# Editing a nanobody against levodione reductase

Target, levodione reductase from Aspergillaceae: MDRNNSVDSLTDEMWDRCIAINLTAPVKLMREVIPIMREQKSGSIVNVGSKAATSGAASGVAYTASKHGLIGATKNVAWRYKQEGIRCNAVCPGGKKIRSMEYKPLKK

Starting nanobody, numbered sequentially along the chain: QVQLQESGGGLVQAGGSLRLSCAASGRTFSILMMGWFRQAPGTEREFVAAISWSGVSLYYADSVKGRFTISIDKAKNTVYLQMNSLKPEDTAVYYCAAISSFRRSGKFDYWGQGTQVTVSS

The predicted pose of the binder on its target:
């Protein structure tokens, strides 16, 4: 799948698939795992981000939108469950980040 | 339907390493997430780690983060759990589990038979 499309070359299929894979699925899966982690009062979620999660100039429109959305979801889950021993972070693949590869967009 | 088969369990000394594998077969195109749970005698089954099929999201219990690494080989329909720095409290039966779009429940509905991991001190 080509994830470098401009907005005027974007097809509905490209948009829908990109959103489904990179945003909808991760959110739905967090929804399923959160109750498990809450019951254990512990857990760590790591979502795979991208330069396109914080820059509009790194990829095509659908991929960029999906990755920015994933960061928003990551921040919300991190905020809502931090008092329950659950951490939620995003990491950038291929960087020189430590093994945890945390993307920390804001102060905790 | 999805079938899951674990392998790689065994006896290992504390501080050692072990790699578990879980091969998926059947309607594998429907898999959304695969993961590992474990259960020691007399305890509730506990979540260990999971990875989404796309690899976009990884999940770890605090007790194993930094020591265990989950990964996936989509070409082989196989998820791996690399377990390093093993401790006696890691002793359990380890179960592979999957969330599938086929069931529409969004829950871990497919389970393997389990593989025993025993860590001696």
């Amino acid at each position: 799948m080509d994830r470098n499309n401009s907005v005027d070359s974007l097809t509905d299929e490209m948009w829908d698939r990109c959103i489904a894979i990179n945003l909808t699925a991760p959110v739905k899966l967090m929804r399923e795992v959160i109750p498990i982690m809450r019951e254990q009062k512990s857990g760590s979620i790591v979502n795979v981000g991208s330069k396109a999660a914080t820059s509009g100039a790194a990829s095509g429109v659908a991929y960029t939108a999906s990755k920015h959305g994933l960061i928003g979801a990551t921040k919300n889950v991190a905020w809502r469950y931090k008092q329950e021993g659950i951490r939620c972070n995003a990491v950038c693949p291929g960087g020189k980040k430590i093994r945890s590869m945390e993307y920390k967009p804001l102060k905790k | 339907q999805v079938q899951l088969q674990e392998s790689g369990g065994g006896l290992v000394q504390a501080g050692g390493s072990l790699r578990l594998s879980c091969a998926a077969s059947g309607r594998t195109f429907s898999i959304l997430m695969m993961g590992w749970f474990r259960q020691a005698p007399g305890t509730e089954r506990e979540f260990v780690a999971a990875i989404s099929w796309s690899g976009v999201s990884l999940y770890y219990a605090d007790s194993v983060k930094g020591r265990f690494t989950i990964s996936i080989d989509k070409a082989k329909n196989t998820v791996y759990l690399q377990m390093n720095s093993l401790k006696p409290e890691d002793t359990a039966v380890y179960y592979c589990a999957a969330i599938s779009s086929f069931r529409r429940s969004g829950k871990f509905d497919y389970w393997g038979q389990g593989t025993q991991v025993t860590v001696s001190s």

All structures and binding effects here are inferred by computation rather than observed.

## Step 1: p.Leu58Asn

What p.Leu58Asn produces is weaker predicted binding than the starting design. In the binder's CDR2, Leu58 makes a backbone-to-backbone hydrogen bond with target Val46. Asparagine could in principle keep that bond, but the variant has no reliable pose, so the contacts leave the loss unexplained. Leu58 stays.

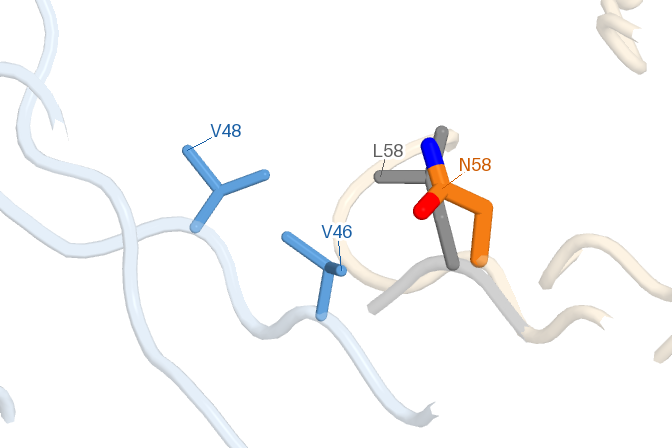
The p.Leu58Asn site, with the old side chain gray, the new one orange, and target Val46 and Val48 blue. Dashes in these pictures mark polar contacts in a single prediction; the text counts only contacts that most of the models share.

## Step 2: p.Tyr59Arg

For p.Tyr59Arg, the computed verdict is strongly destabilizing for binding. Tyr59 of CDR2 lies against target Met30, Val33, Met37 and Ile45 and hydrogen-bonds to the Met30 backbone. The variant cannot be placed with confidence. A flexible, charged side chain probably suits this hydrophobic patch poorly, and tyrosine is kept.

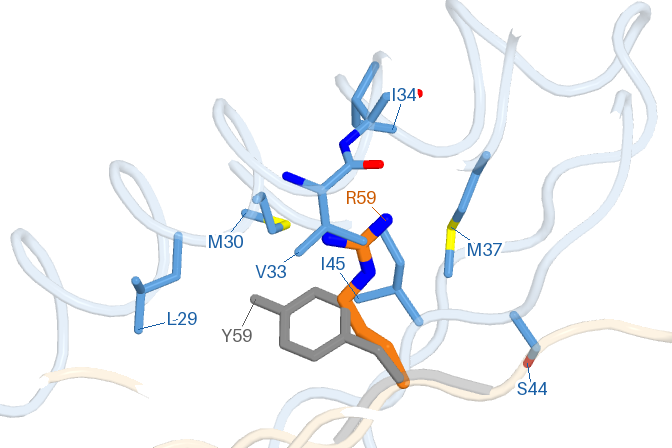
The p.Tyr59Arg variant laid onto the earlier pose, near target Met30, Val33, Met37 and Ile45.

## Step 3: p.Val56Gly

The p.Val56Gly variant's predicted affinity is roughly maintained. Glycine preserves this CDR2 position's backbone bond with target Val48 but gives up valine's packing against target Pro26. Binder Tyr59 also loses its bond to target Met30. These losses cost little overall, suggesting that valine's side chain adds little here. The edit is not carried forward.

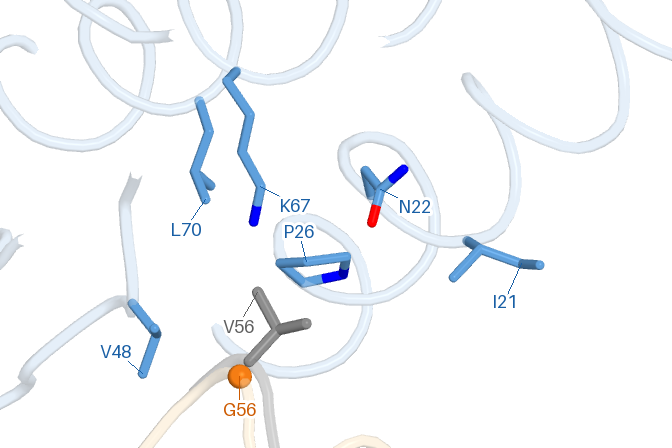
The p.Val56Gly site among target residues including Pro26 and Val48.

## Step 4: p.Leu58Ile

With p.Leu58Ile, the binder is expected to bind more weakly than the running best. Where Leu58 pairs with the backbone of target Val46, its isomer yields no dependable pose. Matching leucine's size and hydrophobicity is apparently not enough, and the edit is dropped.

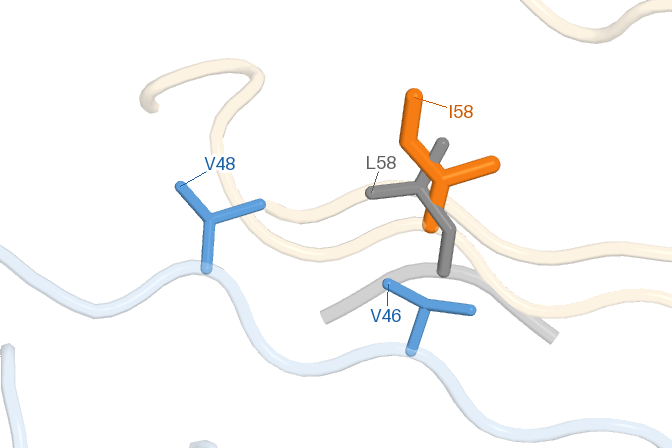
The p.Leu58Ile site beside target Val46 and Val48.

## Step 5: p.Leu58Trp

The p.Leu58Trp variant binds the target worse, according to the prediction. Its placement is uncertain, so the fate of the backbone bond to target Val46 is unknown. The bulky indole may be hard to accommodate, although bulk cannot explain the asparagine and isoleucine results. The starting design remains the running best.

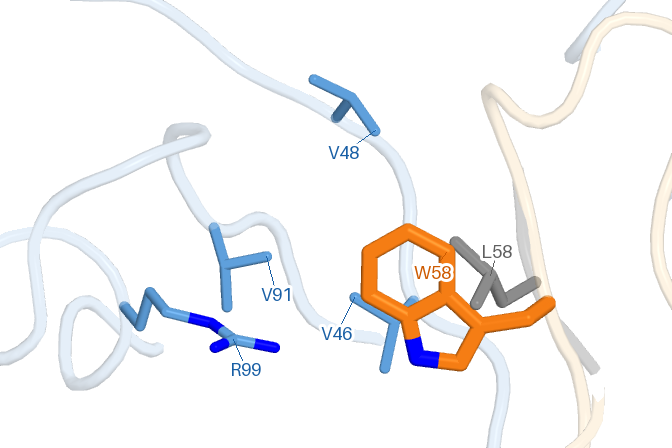
The p.Leu58Trp site with target Val46, Val48, Val91 and Arg99.

## Step 6: p.Met33Leu

What p.Met33Leu produces is tighter predicted binding. In CDR1, Met33 touches target Leu29 and Val33, whereas leucine touches only Leu29, so added contact at this position does not explain the gain. Leucine is less flexible than methionine and may give up less freedom on settling against a hydrophobic helix. This variant becomes the running best.

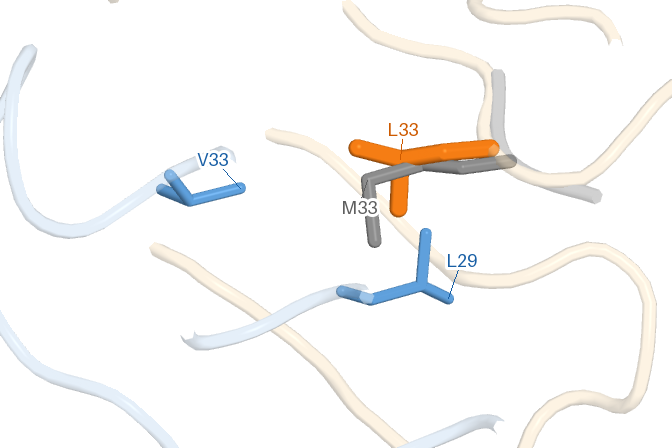
The p.Met33Leu site with target Leu29 and Val33.

## Step 7: p.Leu58Val

The modelled verdict on p.Leu58Val is destabilizing for binding. Valine generally favors strand conformations and might seem suited to backbone pairing with target Val46, yet no trustworthy pose emerges. Leucine's particular shape may matter in a way its contacts do not reveal, and it stays.

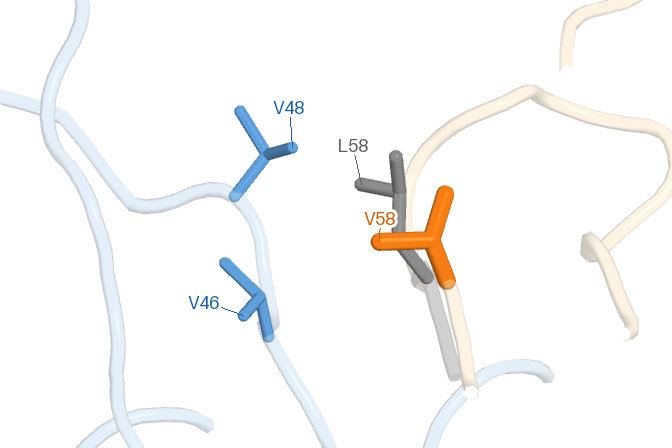
The p.Leu58Val site next to target Val46 and Val48.

## Step 8: p.Tyr59Ile

The p.Tyr59Ile variant's computed affinity decreases sharply. In the running best, Tyr59 rests on target Leu29 as well as Met30, Val33, Met37 and Ile45, while the variant has no clear binding pose. Isoleucine is hydrophobic, but it lacks the hydroxyl and probably the reach to span this patch. The edit is discarded.

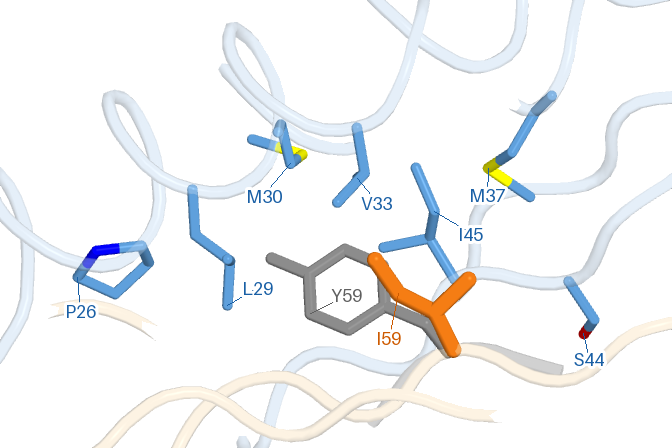
The p.Tyr59Ile site with target Leu29, Met30, Val33, Met37 and Ile45.

## Step 9: p.Val56Leu

With p.Val56Leu, the binder is predicted to bind more strongly than the running best. The backbone bond with target Val48 persists, and side-chain packing shifts from target Pro26 to Val48 itself. Since glycine does about as well as valine, the benefit plausibly comes from leucine's longer reach to a more useful hydrophobic partner. The edit joins p.Met33Leu in the running best.

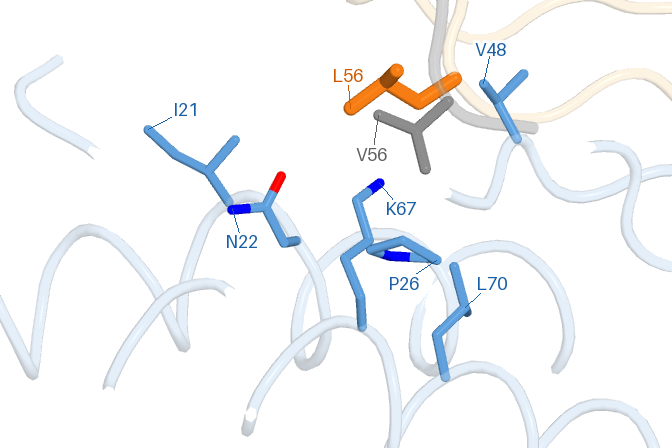
The p.Val56Leu site among target residues including Pro26 and Val48.

## Step 10: p.Phe102Tyr

The p.Phe102Tyr variant is expected to bind the target about equally well. Neither ring at this CDR3 position keeps a lasting contact with the target, so the added hydroxyl presumably has little to gain or disturb. Phe102 is retained.

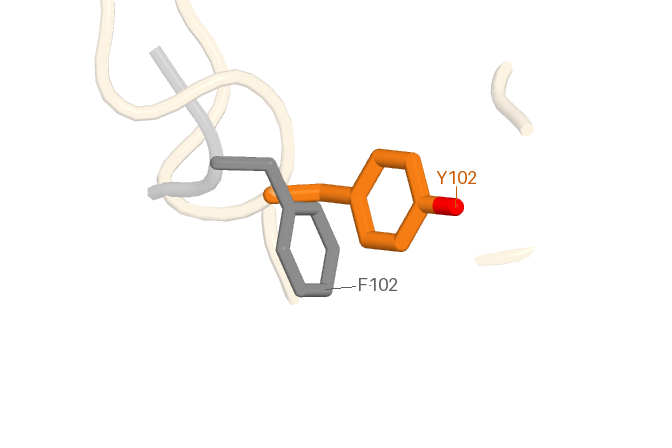
The p.Phe102Tyr site, with no target residue near enough to draw.

## Step 11: p.Ser57Leu

What p.Ser57Leu produces is much weaker modelled binding. Ser57 of CDR2 hydrogen-bonds to target Asn47, between binder residues that pair with the target strand. Leucine offers no side-chain hydrogen bond and may crowd this close approach, though the variant gives no reliable pose to confirm either cause. Serine stays.

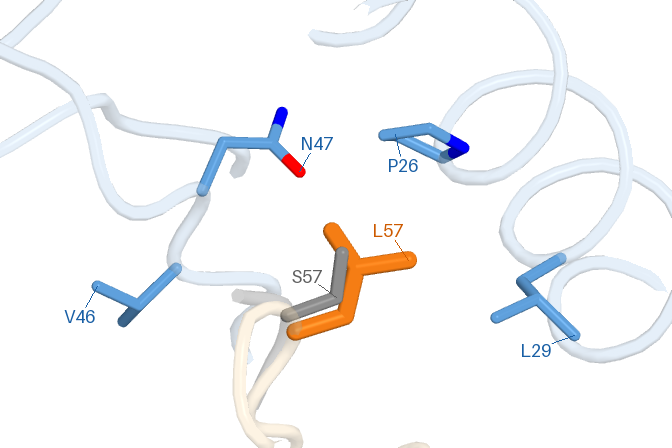
The p.Ser57Leu site with target Pro26, Leu29, Val46 and Asn47.

## Step 12: p.Tyr59Leu

For p.Tyr59Leu, the predicted verdict is severely destabilizing for binding. Tyrosine bridges the target helix around Met30 and the strand at Ile45, whereas the leucine variant cannot be positioned reliably. As with isoleucine, an aliphatic side chain seems unable to replace the ring and its hydroxyl. The edit is set aside.

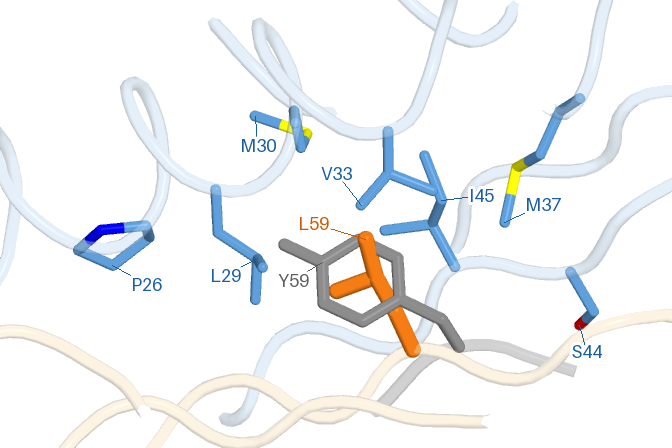
The p.Tyr59Leu site near target Leu29, Met30, Val33, Met37 and Ile45.

## Step 13: p.Phe108Tyr

The p.Phe108Tyr variant's predicted affinity falls steeply. Phe108 of CDR3 leans on target Ile36, as does framework Phe47. Adding a hydroxyl leaves the binder without a convincing pose, perhaps because this nonpolar cluster has neither room nor a partner for a polar group. Phenylalanine is kept.

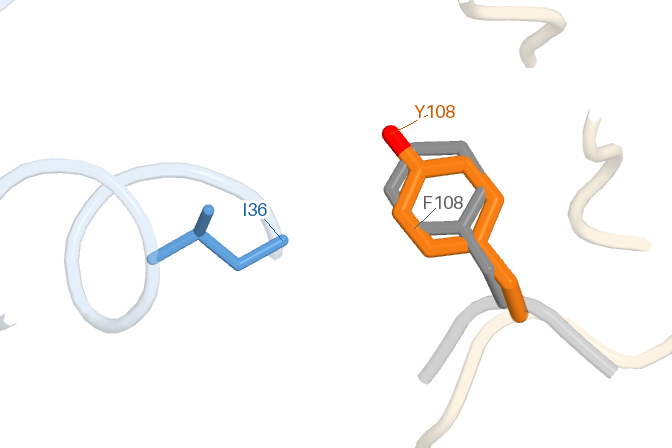
The p.Phe108Tyr variant laid onto the earlier pose, beside target Ile36.

## Step 14: p.Leu32Thr

With p.Leu32Thr, the binder is computed to bind about as strongly as the running best. Both leucine and the smaller, more polar threonine only graze target Leu29, which suggests that this CDR1 position is peripheral. The edit is not adopted.

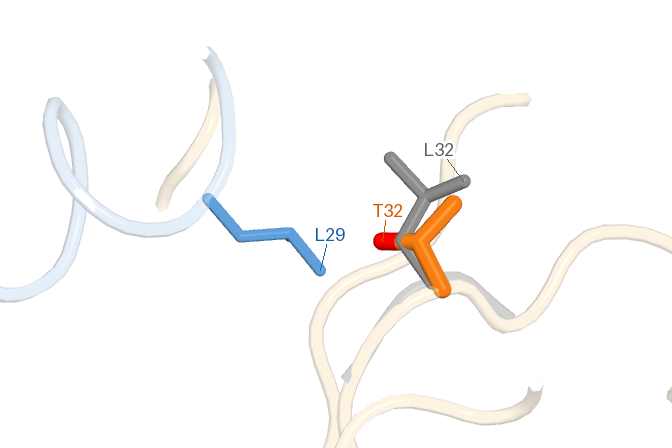
The p.Leu32Thr site beside target Leu29.

## Step 15: p.Tyr59Pro

The p.Tyr59Pro variant binds the target far worse, by prediction. Proline removes the ring that covers the hydrophobic patch and the hydroxyl available to the target Met30 backbone, and no well-defined pose results. It may also distort the strand between binder Leu58 and Tyr60, although the other replacements suggest that losing tyrosine is damaging enough. Tyr59 stays.

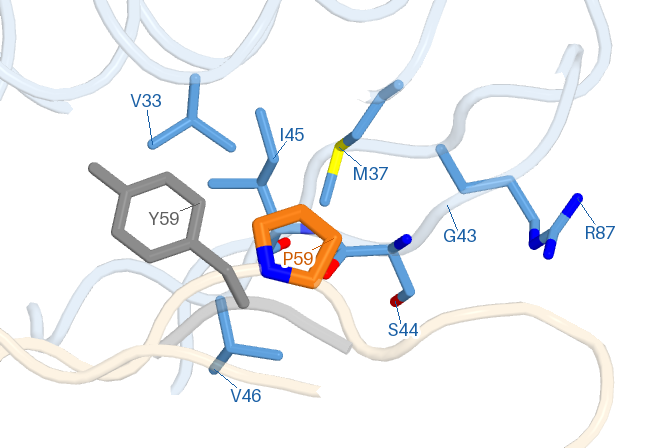
The p.Tyr59Pro variant laid onto the earlier pose, near target Val33, Met37, Ser44, Ile45 and Val46.

## Step 16: p.Ser105Gly

What p.Ser105Gly produces is tighter computed binding. In CDR3, serine only brushes target Glu32, and glycine brushes Glu32 and Pro35. The larger changes lie nearby: binder Phe102 now packs against target Lys28 and Leu29, and binder Arg103 gains a backbone hydrogen bond to target Glu32. Glycine's conformational freedom probably lets the loop settle against the helix. The edit is carried forward.

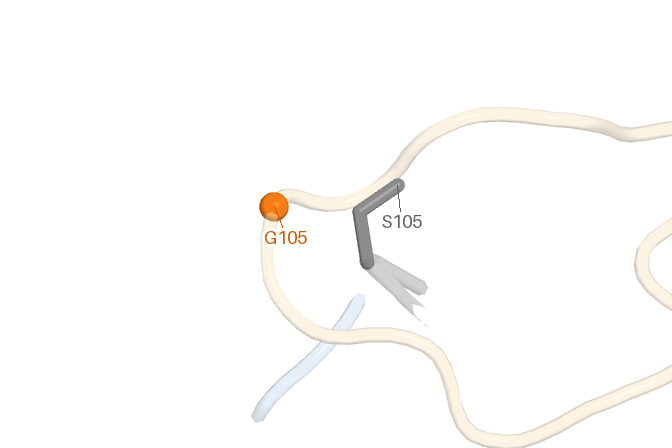
The p.Ser105Gly site, with the old binder laid onto the new pose and no target residue near enough to draw.

## The design with p.Met33Leu, p.Val56Leu and p.Ser105Gly

The best design overall combines these edits. It is predicted to bind far better than the starting nanobody, and its interface is modelled with confidence.

Final sequence: QVQLQESGGGLVQAGGSLRLSCAASGRTFSILLMGWFRQAPGTEREFVAAISWSGLSLYYADSVKGRFTISIDKAKNTVYLQMNSLKPEDTAVYYCAAISSFRRGGKFDYWGQGTQVTVSS

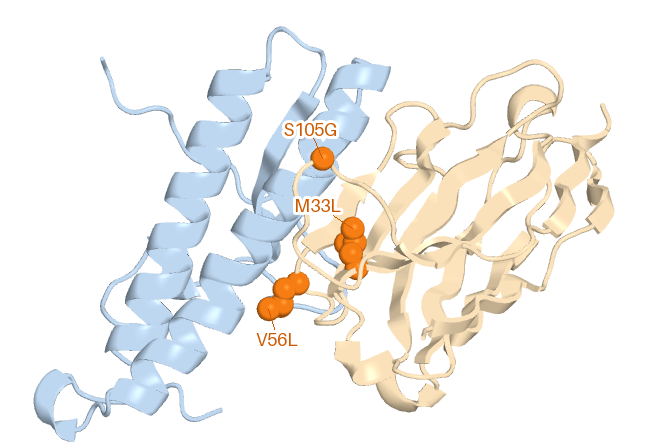
The final complex, with the target pale blue, the binder pale orange and the side chains that differ from the start as orange spheres.

## What this target wants from a binder

The predictions favor a binder that pairs with the target's strand while covering the neighboring helix. Binder positions 56, 58 and 60 make backbone bonds with target Val48, Val46 and Ser44, respectively. Along this stretch, the preferred side chains are leucine at 56 for hydrophobic reach, a small polar serine at 57 for target Asn47, leucine at 58 for reasons that remain unclear, and tyrosine at 59 to span the hydrophobic patch. Framework Asp62 adds a salt bridge with target Arg87, though no edit tests its value.

Against the helix, the predictions favor leucine at binder position 33, phenylalanine at 108 and glycine at 105. In that setting, binder Phe102 reaches target Lys28 and Leu29, while binder Arg103, Arg104 and Gly106 make backbone hydrogen bonds to target Glu32.

The edits most worth avoiding, by predicted cost, are replacing Tyr59, putting a bulky nonpolar residue at 57 and adding a hydroxyl to Phe108. Replacing Leu58 carries a smaller but consistent predicted penalty, even with close chemical relatives.